User: The target is a bacterial N6 adenine-specific DNA methyltransferase N-terminal domain-containing protein.

Target sequence: MYVRGKYRDVILPMFVLRRLDCLLEETKEQVKEEVAFQMEEFGLPDQDTDALREASGYVFYNIADVSLKDLTGNPSQLENNFKHYLDSFSDNVKEIIEKFDLYSGLEF

Starting binder sequence: SPLAELKLLALIYRSFSKKYPDSKAAKDVLFQIFIGQAEKAFRENGVDPRVARRIFLENSGITPEDKKRFDKMWRERFGEEYSN

The two are predicted to dock like this:
């Protein structure tokens, strides 16, 4: 009972997050440059979402400074940094993260 | 294995899309996660994209309407050669 709920609540979302992070890694410097431009132009990091998607190469992006794999390098701030990382995704990914606990029909 | 990961992503799409059929933006993210992973498997492991595409179509339960968007994104990444 708890093993199955823990698998769906933790392991499956982390699998998807790792895939997202892996895909975004190649273009992360391009996204950082676009965030910096938007900060200068608008005073906010994410006002032109089409430009951020173009920079990432996907319909999604993450504007955090660090990748998921880099978070373990600061264990005292891990929880805060992980929350920031999740909050830094484009809205379409945040929808997936919010709904992952509702994957109750997935069989493995 | 790269094939097992692709199949898992297709099954995640199936479960998500069955429960949230109207979440078009989220489904499009799942398409691009699959497509990106298929490209990585091709580049790194030599997995034929046509095999990856078949895995998605056989396991995802994708509707004909949603398949139009998936196919457009697939062609944009792989071209016509791997779209059959």
């Amino acid at each position: 009972m708890y093993v199955r709920g823990k698998y769906r609540d933790v392991i499956l979302p982390m699998f998807v997050l790792r895939r997202l992070d892996c895909l975004l890694e190649e273009t992360k410097e391009q996204v950082k440059e676009e965030v910096a431009f938007q900060m200068e132009e608008f005073g906010l990091p994410d006002q032109d979402t089409d430009a951020l998607r173009e920079a990432s190469g996907y319909v999604f992006y993450n504007i955090a400074d660090v990748s998921l794999k880099d978070l373990t390098g600061n264990p005292s701030q891990l929880e805060n940094n992980f929350k920031h990382y999740l909050d830094s995704f484009s809205d379409n990914v945040k929808e997936i993260i919010e709904k992952f606990d509702l994957y109750s029909g997935l069989e493995f | 294995s790269p094939l097992a990961e692709l199949k898992l992503l297709a099954l995640i799409y199936r479960s998500f899309s069955k429960k949230y059929p109207d979440s078009k933006a989220a489904k499009d993210v799942l398409f691009q996660i699959f497509i990106g992973q298929a490209e990585k498997a091709f580049r790194e492991n030599g997995v034929d994209p046509r095999v990856a595409r078949r895995i998605f179509l056989e396991n995802s339960g994708i509707t004909p309407e949603d398949k139009k968007r998936f196919d457009k994104m697939w062609r944009e990444r792989f071209g016509e050669e791997y779209s059959n």

Expert: All the structures and outcomes here are model predictions, and none has been tested experimentally.

User: How would L11V/I12M/V29I/L30F, in the binder's first two helices, change its engagement with the target?

Expert: It is predicted to weaken engagement greatly, so the starting design remains the baseline. Originally, binder I12 rests against target F15 and V16, V29 nestles among F60, N92, V93 and I96, and L30 meets I96, while L11 has no lasting partner. The variant cannot be placed reliably on the target. Crowding is possible, but no single replacement can be blamed.

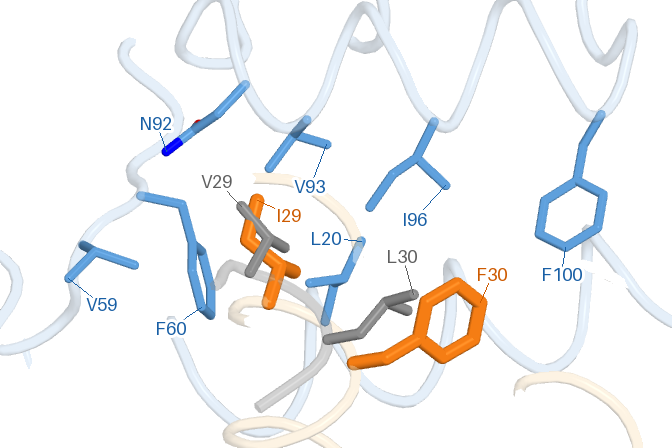
V29I and L30F near target F60, V93, I96 and F100, with old side chains gray, new ones orange and target residues blue. Each close-up shows one of several predicted models, with close polar atoms joined by dashes; the text counts only contacts that most of the models share.

User: Following S15V in helix 1, how does the binder compare with the baseline?

Expert: It is predicted to bind worse. Binder S15 has no stable contact, whereas valine reaches target L106. That added hydrophobic contact does not explain the decline.

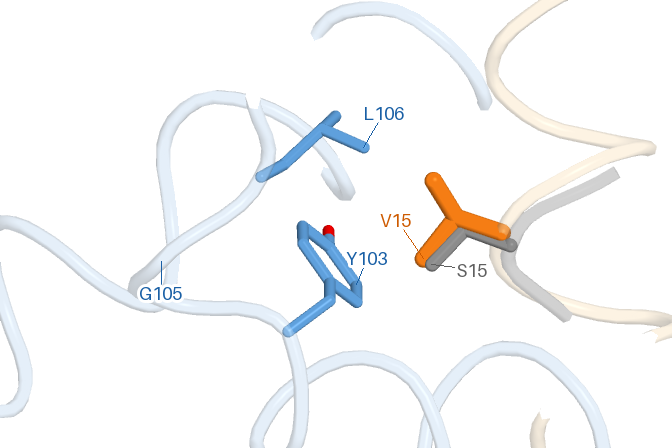
S15V with target Y103, G105 and L106.

User: Is the Q37T variant, in helix 2, predicted to be the better binder?

Expert: Yes, it is predicted better and becomes the baseline. Binder Q37 hydrogen-bonds to target R19. Threonine keeps that bond and also nestles against the arginine, while binder K40 gains a salt bridge to target E26. A short, branched polar side chain may fit this spot more closely.

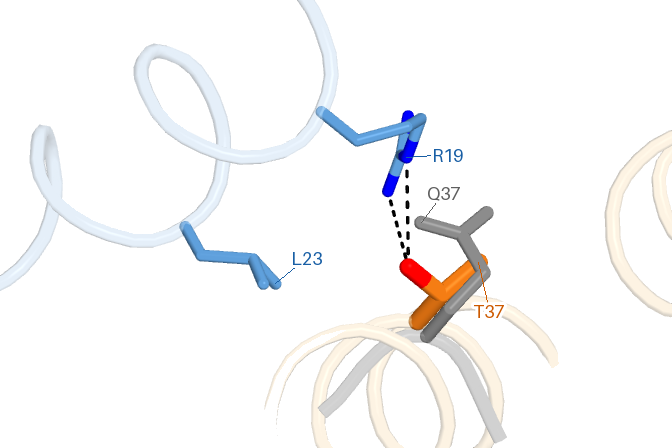
Q37T with target R19 and L23.

User: Is the interaction likely to be reinforced by E5M/S15I/K19Q/R43H, across helices 1 and 2?

Expert: No, it is likely undermined. Binder M5 stays against target F15 but trades E5's salt bridge to R19 for nonpolar contact, and H43 loses R43's salt bridge to target E26. Binder I15 only grazes target L12, position 19 stays unengaged, and Y20 gains a hydrogen bond to target K99's backbone. The lost charge pairs may matter, but the effects cannot be separated.

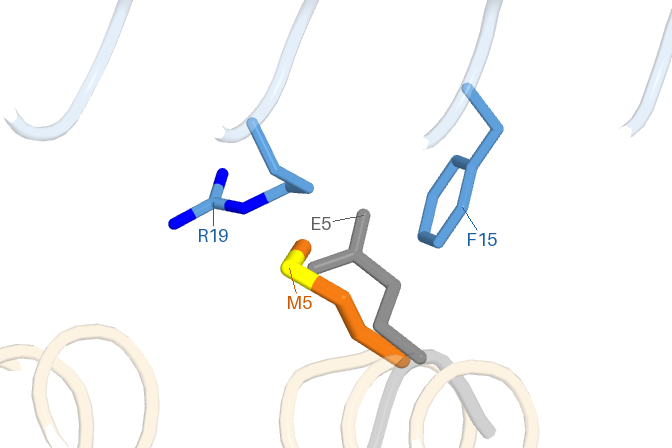
E5M with target F15 and R19.

User: In which direction does I33L, in helix 2, shift affinity?

Expert: Upward; affinity likely rises, and the baseline now carries Q37T/I33L. Binder I33 touches target L20, L23 and F60. Leucine keeps the two leucines and exchanges F60 for R19. Branching farther from the backbone probably suits both this hydrophobic patch and the binder's helix.

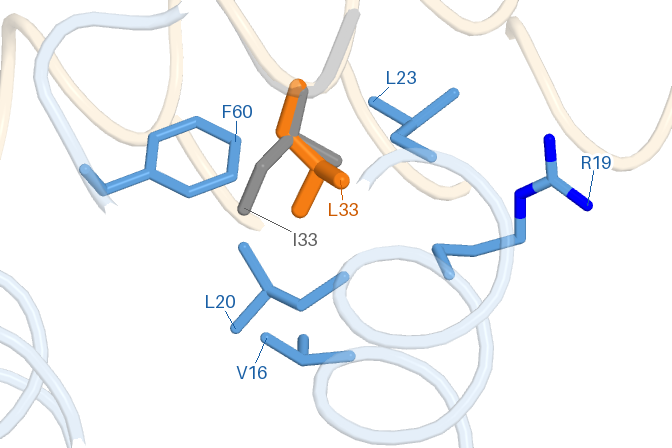
I33L with target V16, R19, L20, L23 and F60.

User: Would you tag F42M, in helix 2, as better, worse or a tie?

Expert: A predicted tie, so F42 stays. Neither side chain makes lasting contact with the target, which fits the lack of effect.

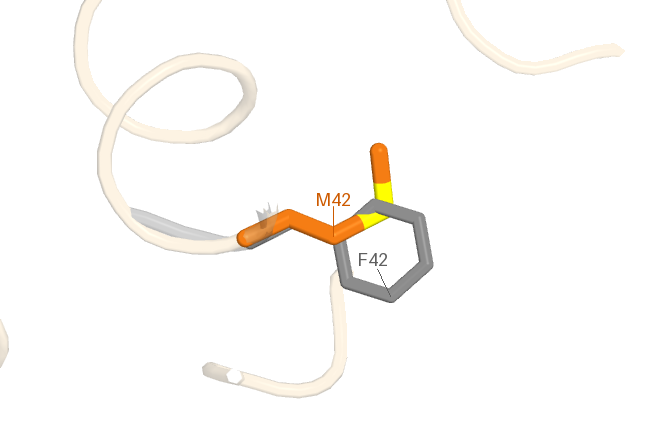
F42M, with no target residue close enough to be drawn.

User: How would S23N, in the loop between helices 1 and 2, change engagement?

Expert: It is predicted to weaken it. Asparagine keeps serine's hydrogen bond to target E95, but binder A26 loses touch with E95, and binder R77, in helix 4, loses its bond to target G57's backbone. The larger side chain may nudge the binder out of position.

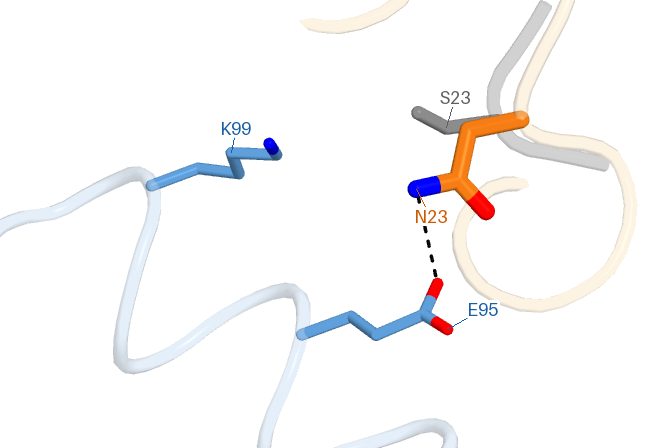
S23N with target E95 and K99.

User: With S23D instead, how does binding compare with the baseline?

Expert: It is predicted to be worse. Aspartate forms a salt bridge with target K99, but replaces the hydrogen bond to E95 with a negative charge close to that glutamate. Helix 1 gains contacts with target L12 and F100, yet binder A26 again loses E95. Both replacements suggest that small, neutral serine fits best.

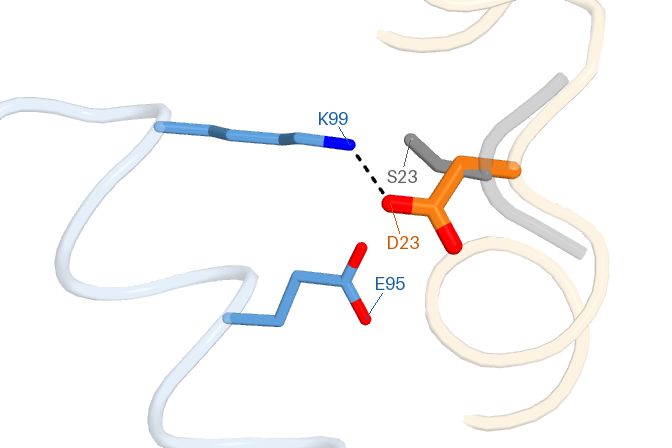
S23D with target E95 and K99.

User: Is the I12V variant, in helix 1, predicted to be the better binder?

Expert: No, it is predicted comparable, and I12 stays. Valine keeps isoleucine's contact with target V16, gives up F15, and picks up L12 and F100. One set of hydrophobic contacts apparently substitutes for another.

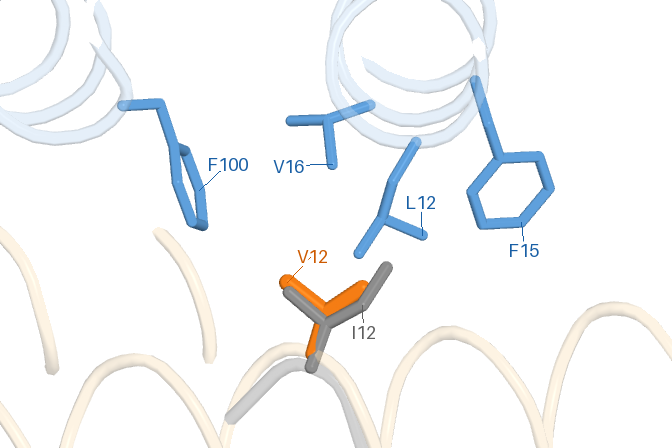
I12V with target L12, F15, V16 and F100.

User: Is the interaction likely to be reinforced by E5K, early in helix 1?

Expert: No, it is likely left as is, and the baseline stands. Lysine lies against target F15 as glutamate does, but brings a positive charge near target R19, and binder T37 loses its hydrogen bond to R19. Charge at position 5 seems to matter little.

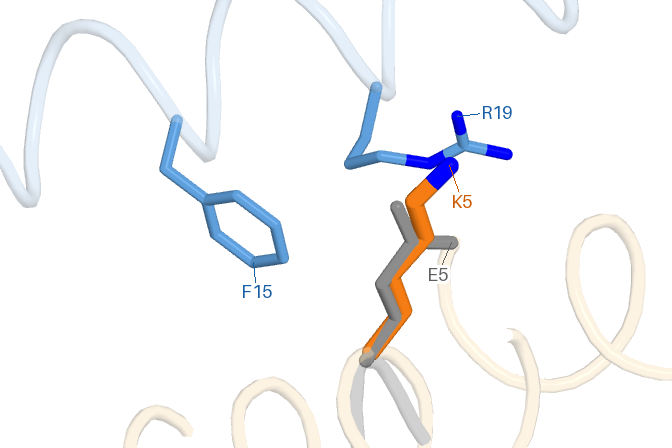
E5K with target F15 and R19.

User: Which way does V29K, in helix 2, shift affinity?

Expert: Sharply downward, by prediction. Binder V29 fills a largely hydrophobic pocket formed by target F60, N92, V93 and I96, and with lysine no dependable bound arrangement emerges. A long, charged side chain is probably too costly to bury there.

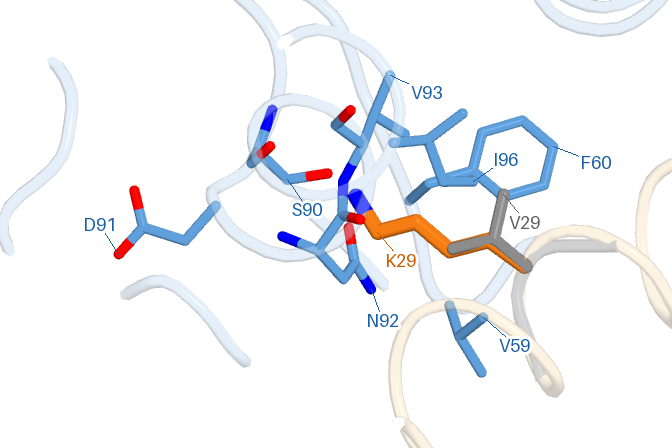
V29K laid onto the earlier design's pose, with target F60, N92, V93 and I96.

User: Is E5M/L8M/T37D/K40R, across helices 1 and 2, better, worse or a tie?

Expert: A predicted tie, so none is kept. Binder M5 adds target R19 to its F15 contact, while M8 keeps F15 but loses L12. Binder D37 replaces threonine's hydrogen bond and close fit against R19 with a salt bridge. Binder R40 retains target C22 and the E26 salt bridge but puts positive charge near R19. Gains and losses may cancel.

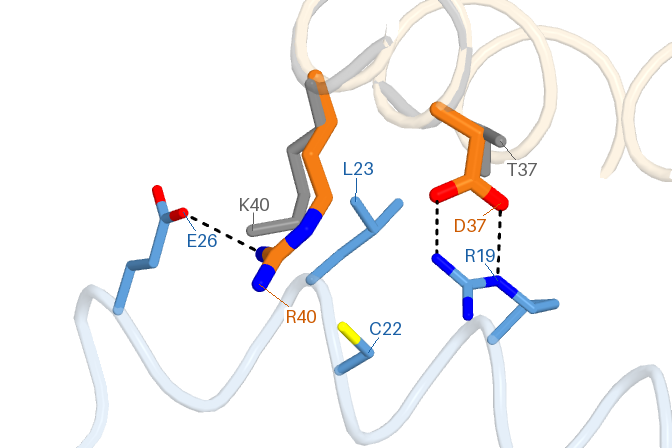
K40R and T37D with target R19, C22, L23 and E26.

User: How would Q32Y, in helix 2, change engagement?

Expert: It is expected to weaken it. Binder Q32 lies along a target loop at Y58 and V59 and hydrogen-bonds to V59's backbone. Tyrosine keeps only the nonpolar contact with V59. Binder F16 gains target F100, but that apparently cannot make up for the amide's hold on the loop.

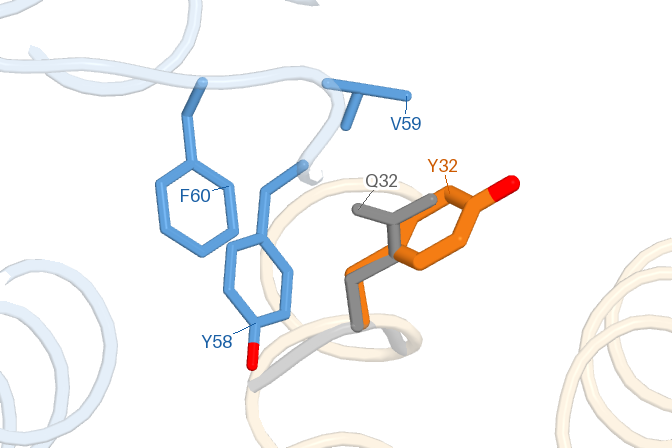
Q32Y with target Y58, V59 and F60.

User: Following A26S/G36A/T37S/K40E, all in helix 2, how does the binder compare with the baseline?

Expert: It is predicted to bind far worse. Binder S26 keeps target I96 and adds hydrogen bonds to E95 and N92's backbone, A36 settles against L23, and S37 keeps the bond to R19 but not threonine's close fit. Binder E40 abandons target C22 and E26 to pair with R19. Binder R43 also loses E26, R77 loses G57, and E44 is no longer near E26's like charge. Losing the salt bridges to E26 is a plausible cause, though no replacement is isolated.

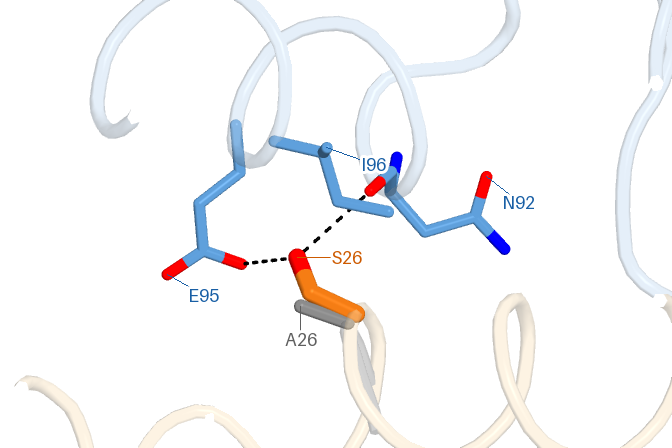
A26S with target N92, E95 and I96.

User: Is the L33F variant predicted to be the better binder?

Expert: No, it is predicted far worse. Phenylalanine keeps leucine's contacts with target R19, L20 and L23 and adds V16. However, binder I12 loses target F15 and V16, turning with L8 to F108, and T37 loses its bond to R19. The ring seems too bulky here and may push helix 1 out of place.

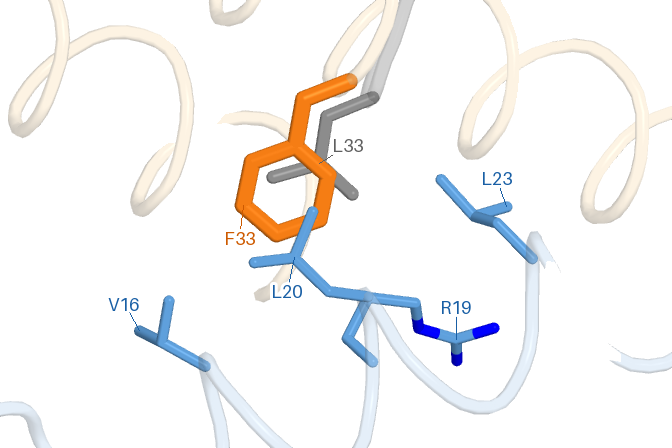
L33F with target V16, R19, L20 and L23.

User: Is the interaction likely to be reinforced by Y20K, in the loop after helix 1?

Expert: No, it is likely undermined. Both side chains lie against target K99, and binder T37 loses its bond to R19, as it also does in the E5K tie. The contacts offer little explanation, though an aromatic ring may be a better neighbour for K99 than another lysine.

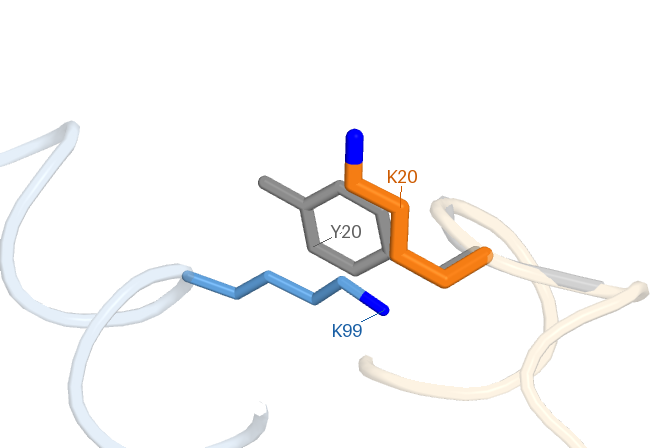
Y20K with target K99.

User: In which direction does E5D/L8M/L30F/K68A, spanning helices 1, 2 and 4, shift affinity?

Expert: Upward; affinity likely rises, and this candidate becomes the baseline. Binder D5 keeps target F15, M8 keeps L12 and F15, and position 68 remains unengaged. Where L30 meets only target I96, F30 also reaches V16 and F100. Binder I12 gains target L12 and F16 gains F100, while T37's bond to R19 is lost. Fuller hydrophobic filling may explain the gain, but L30F cannot take sole credit: it is never tried alone and also appears in the first candidate.

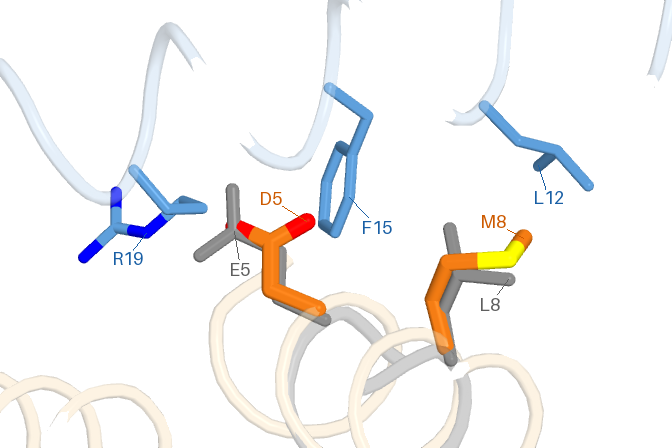
L8M and E5D with target L12, F15 and R19.

User: Would you tag D28E, in helix 2, as better, worse or a tie?

Expert: A predicted tie, so D28 stays. Both acidic side chains only brush target V59, and the extra length finds no new partner.

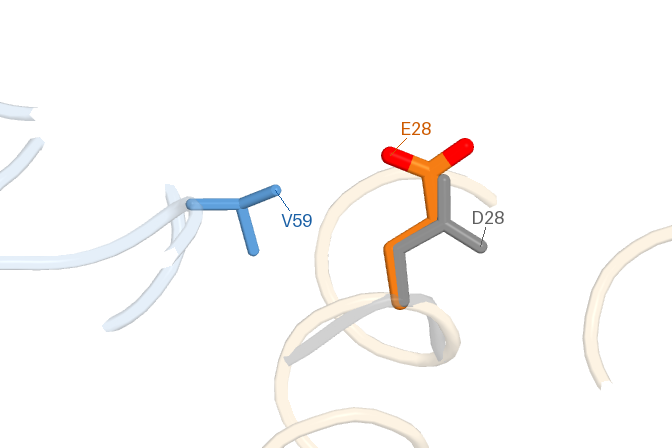
D28E with target V59.

User: Which design is best overall, and what does this target want from a binder?

Expert: The best carries E5D/L8M/L30F/I33L/Q37T/K68A. It is predicted to bind far better than the starting design, with a confidently modelled interface.

Final binder sequence: SPLADLKMLALIYRSFSKKYPDSKAAKDVFFQLFIGTAEKAFRENGVDPRVARRIFLENSGITPEDKARFDKMWRERFGEEYSN

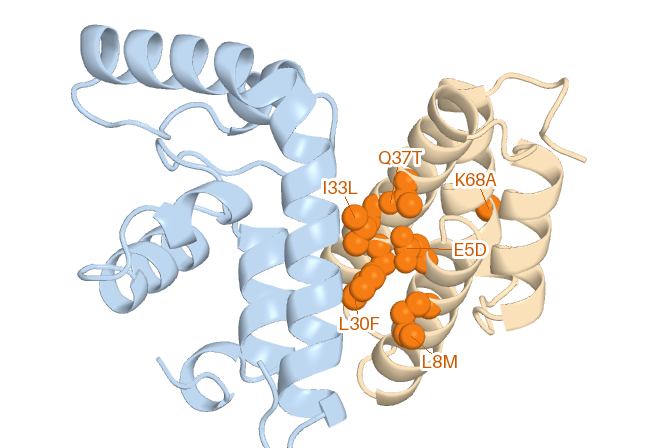
The final complex, with the target pale blue, the binder pale orange and side chains that differ from the start as orange spheres.

The predictions favor a closely fitted hydrophobic centre. Binder M8, L9, I12 and F16 cover target L12, F15, V16 and F100. On helix 2, compact V29 fills the pocket by target F60 and I96, F30 spans V16, I96 and F100, and L33 meets R19, L20 and L23.

Around that centre, they favor serine at binder position 23 for target E95, tyrosine at 20 beside K99, glutamine at 32 for V59's backbone, and positive side chains at 40 and 43 facing E26. Binder R77 bonds to target G57's backbone. Threonine is favored over glutamine at 37, although its bond to R19 is absent from the final model. Binder positions 5, 28 and 42 tolerate the single replacements tried, as does 12 with valine.

The predictions argue against lysine at 29 or 20, aromatic rings at 32 or 33, asparagine or aspartate at 23, and valine at 15. Extra contacts are not enough in themselves, especially when they displace existing ones.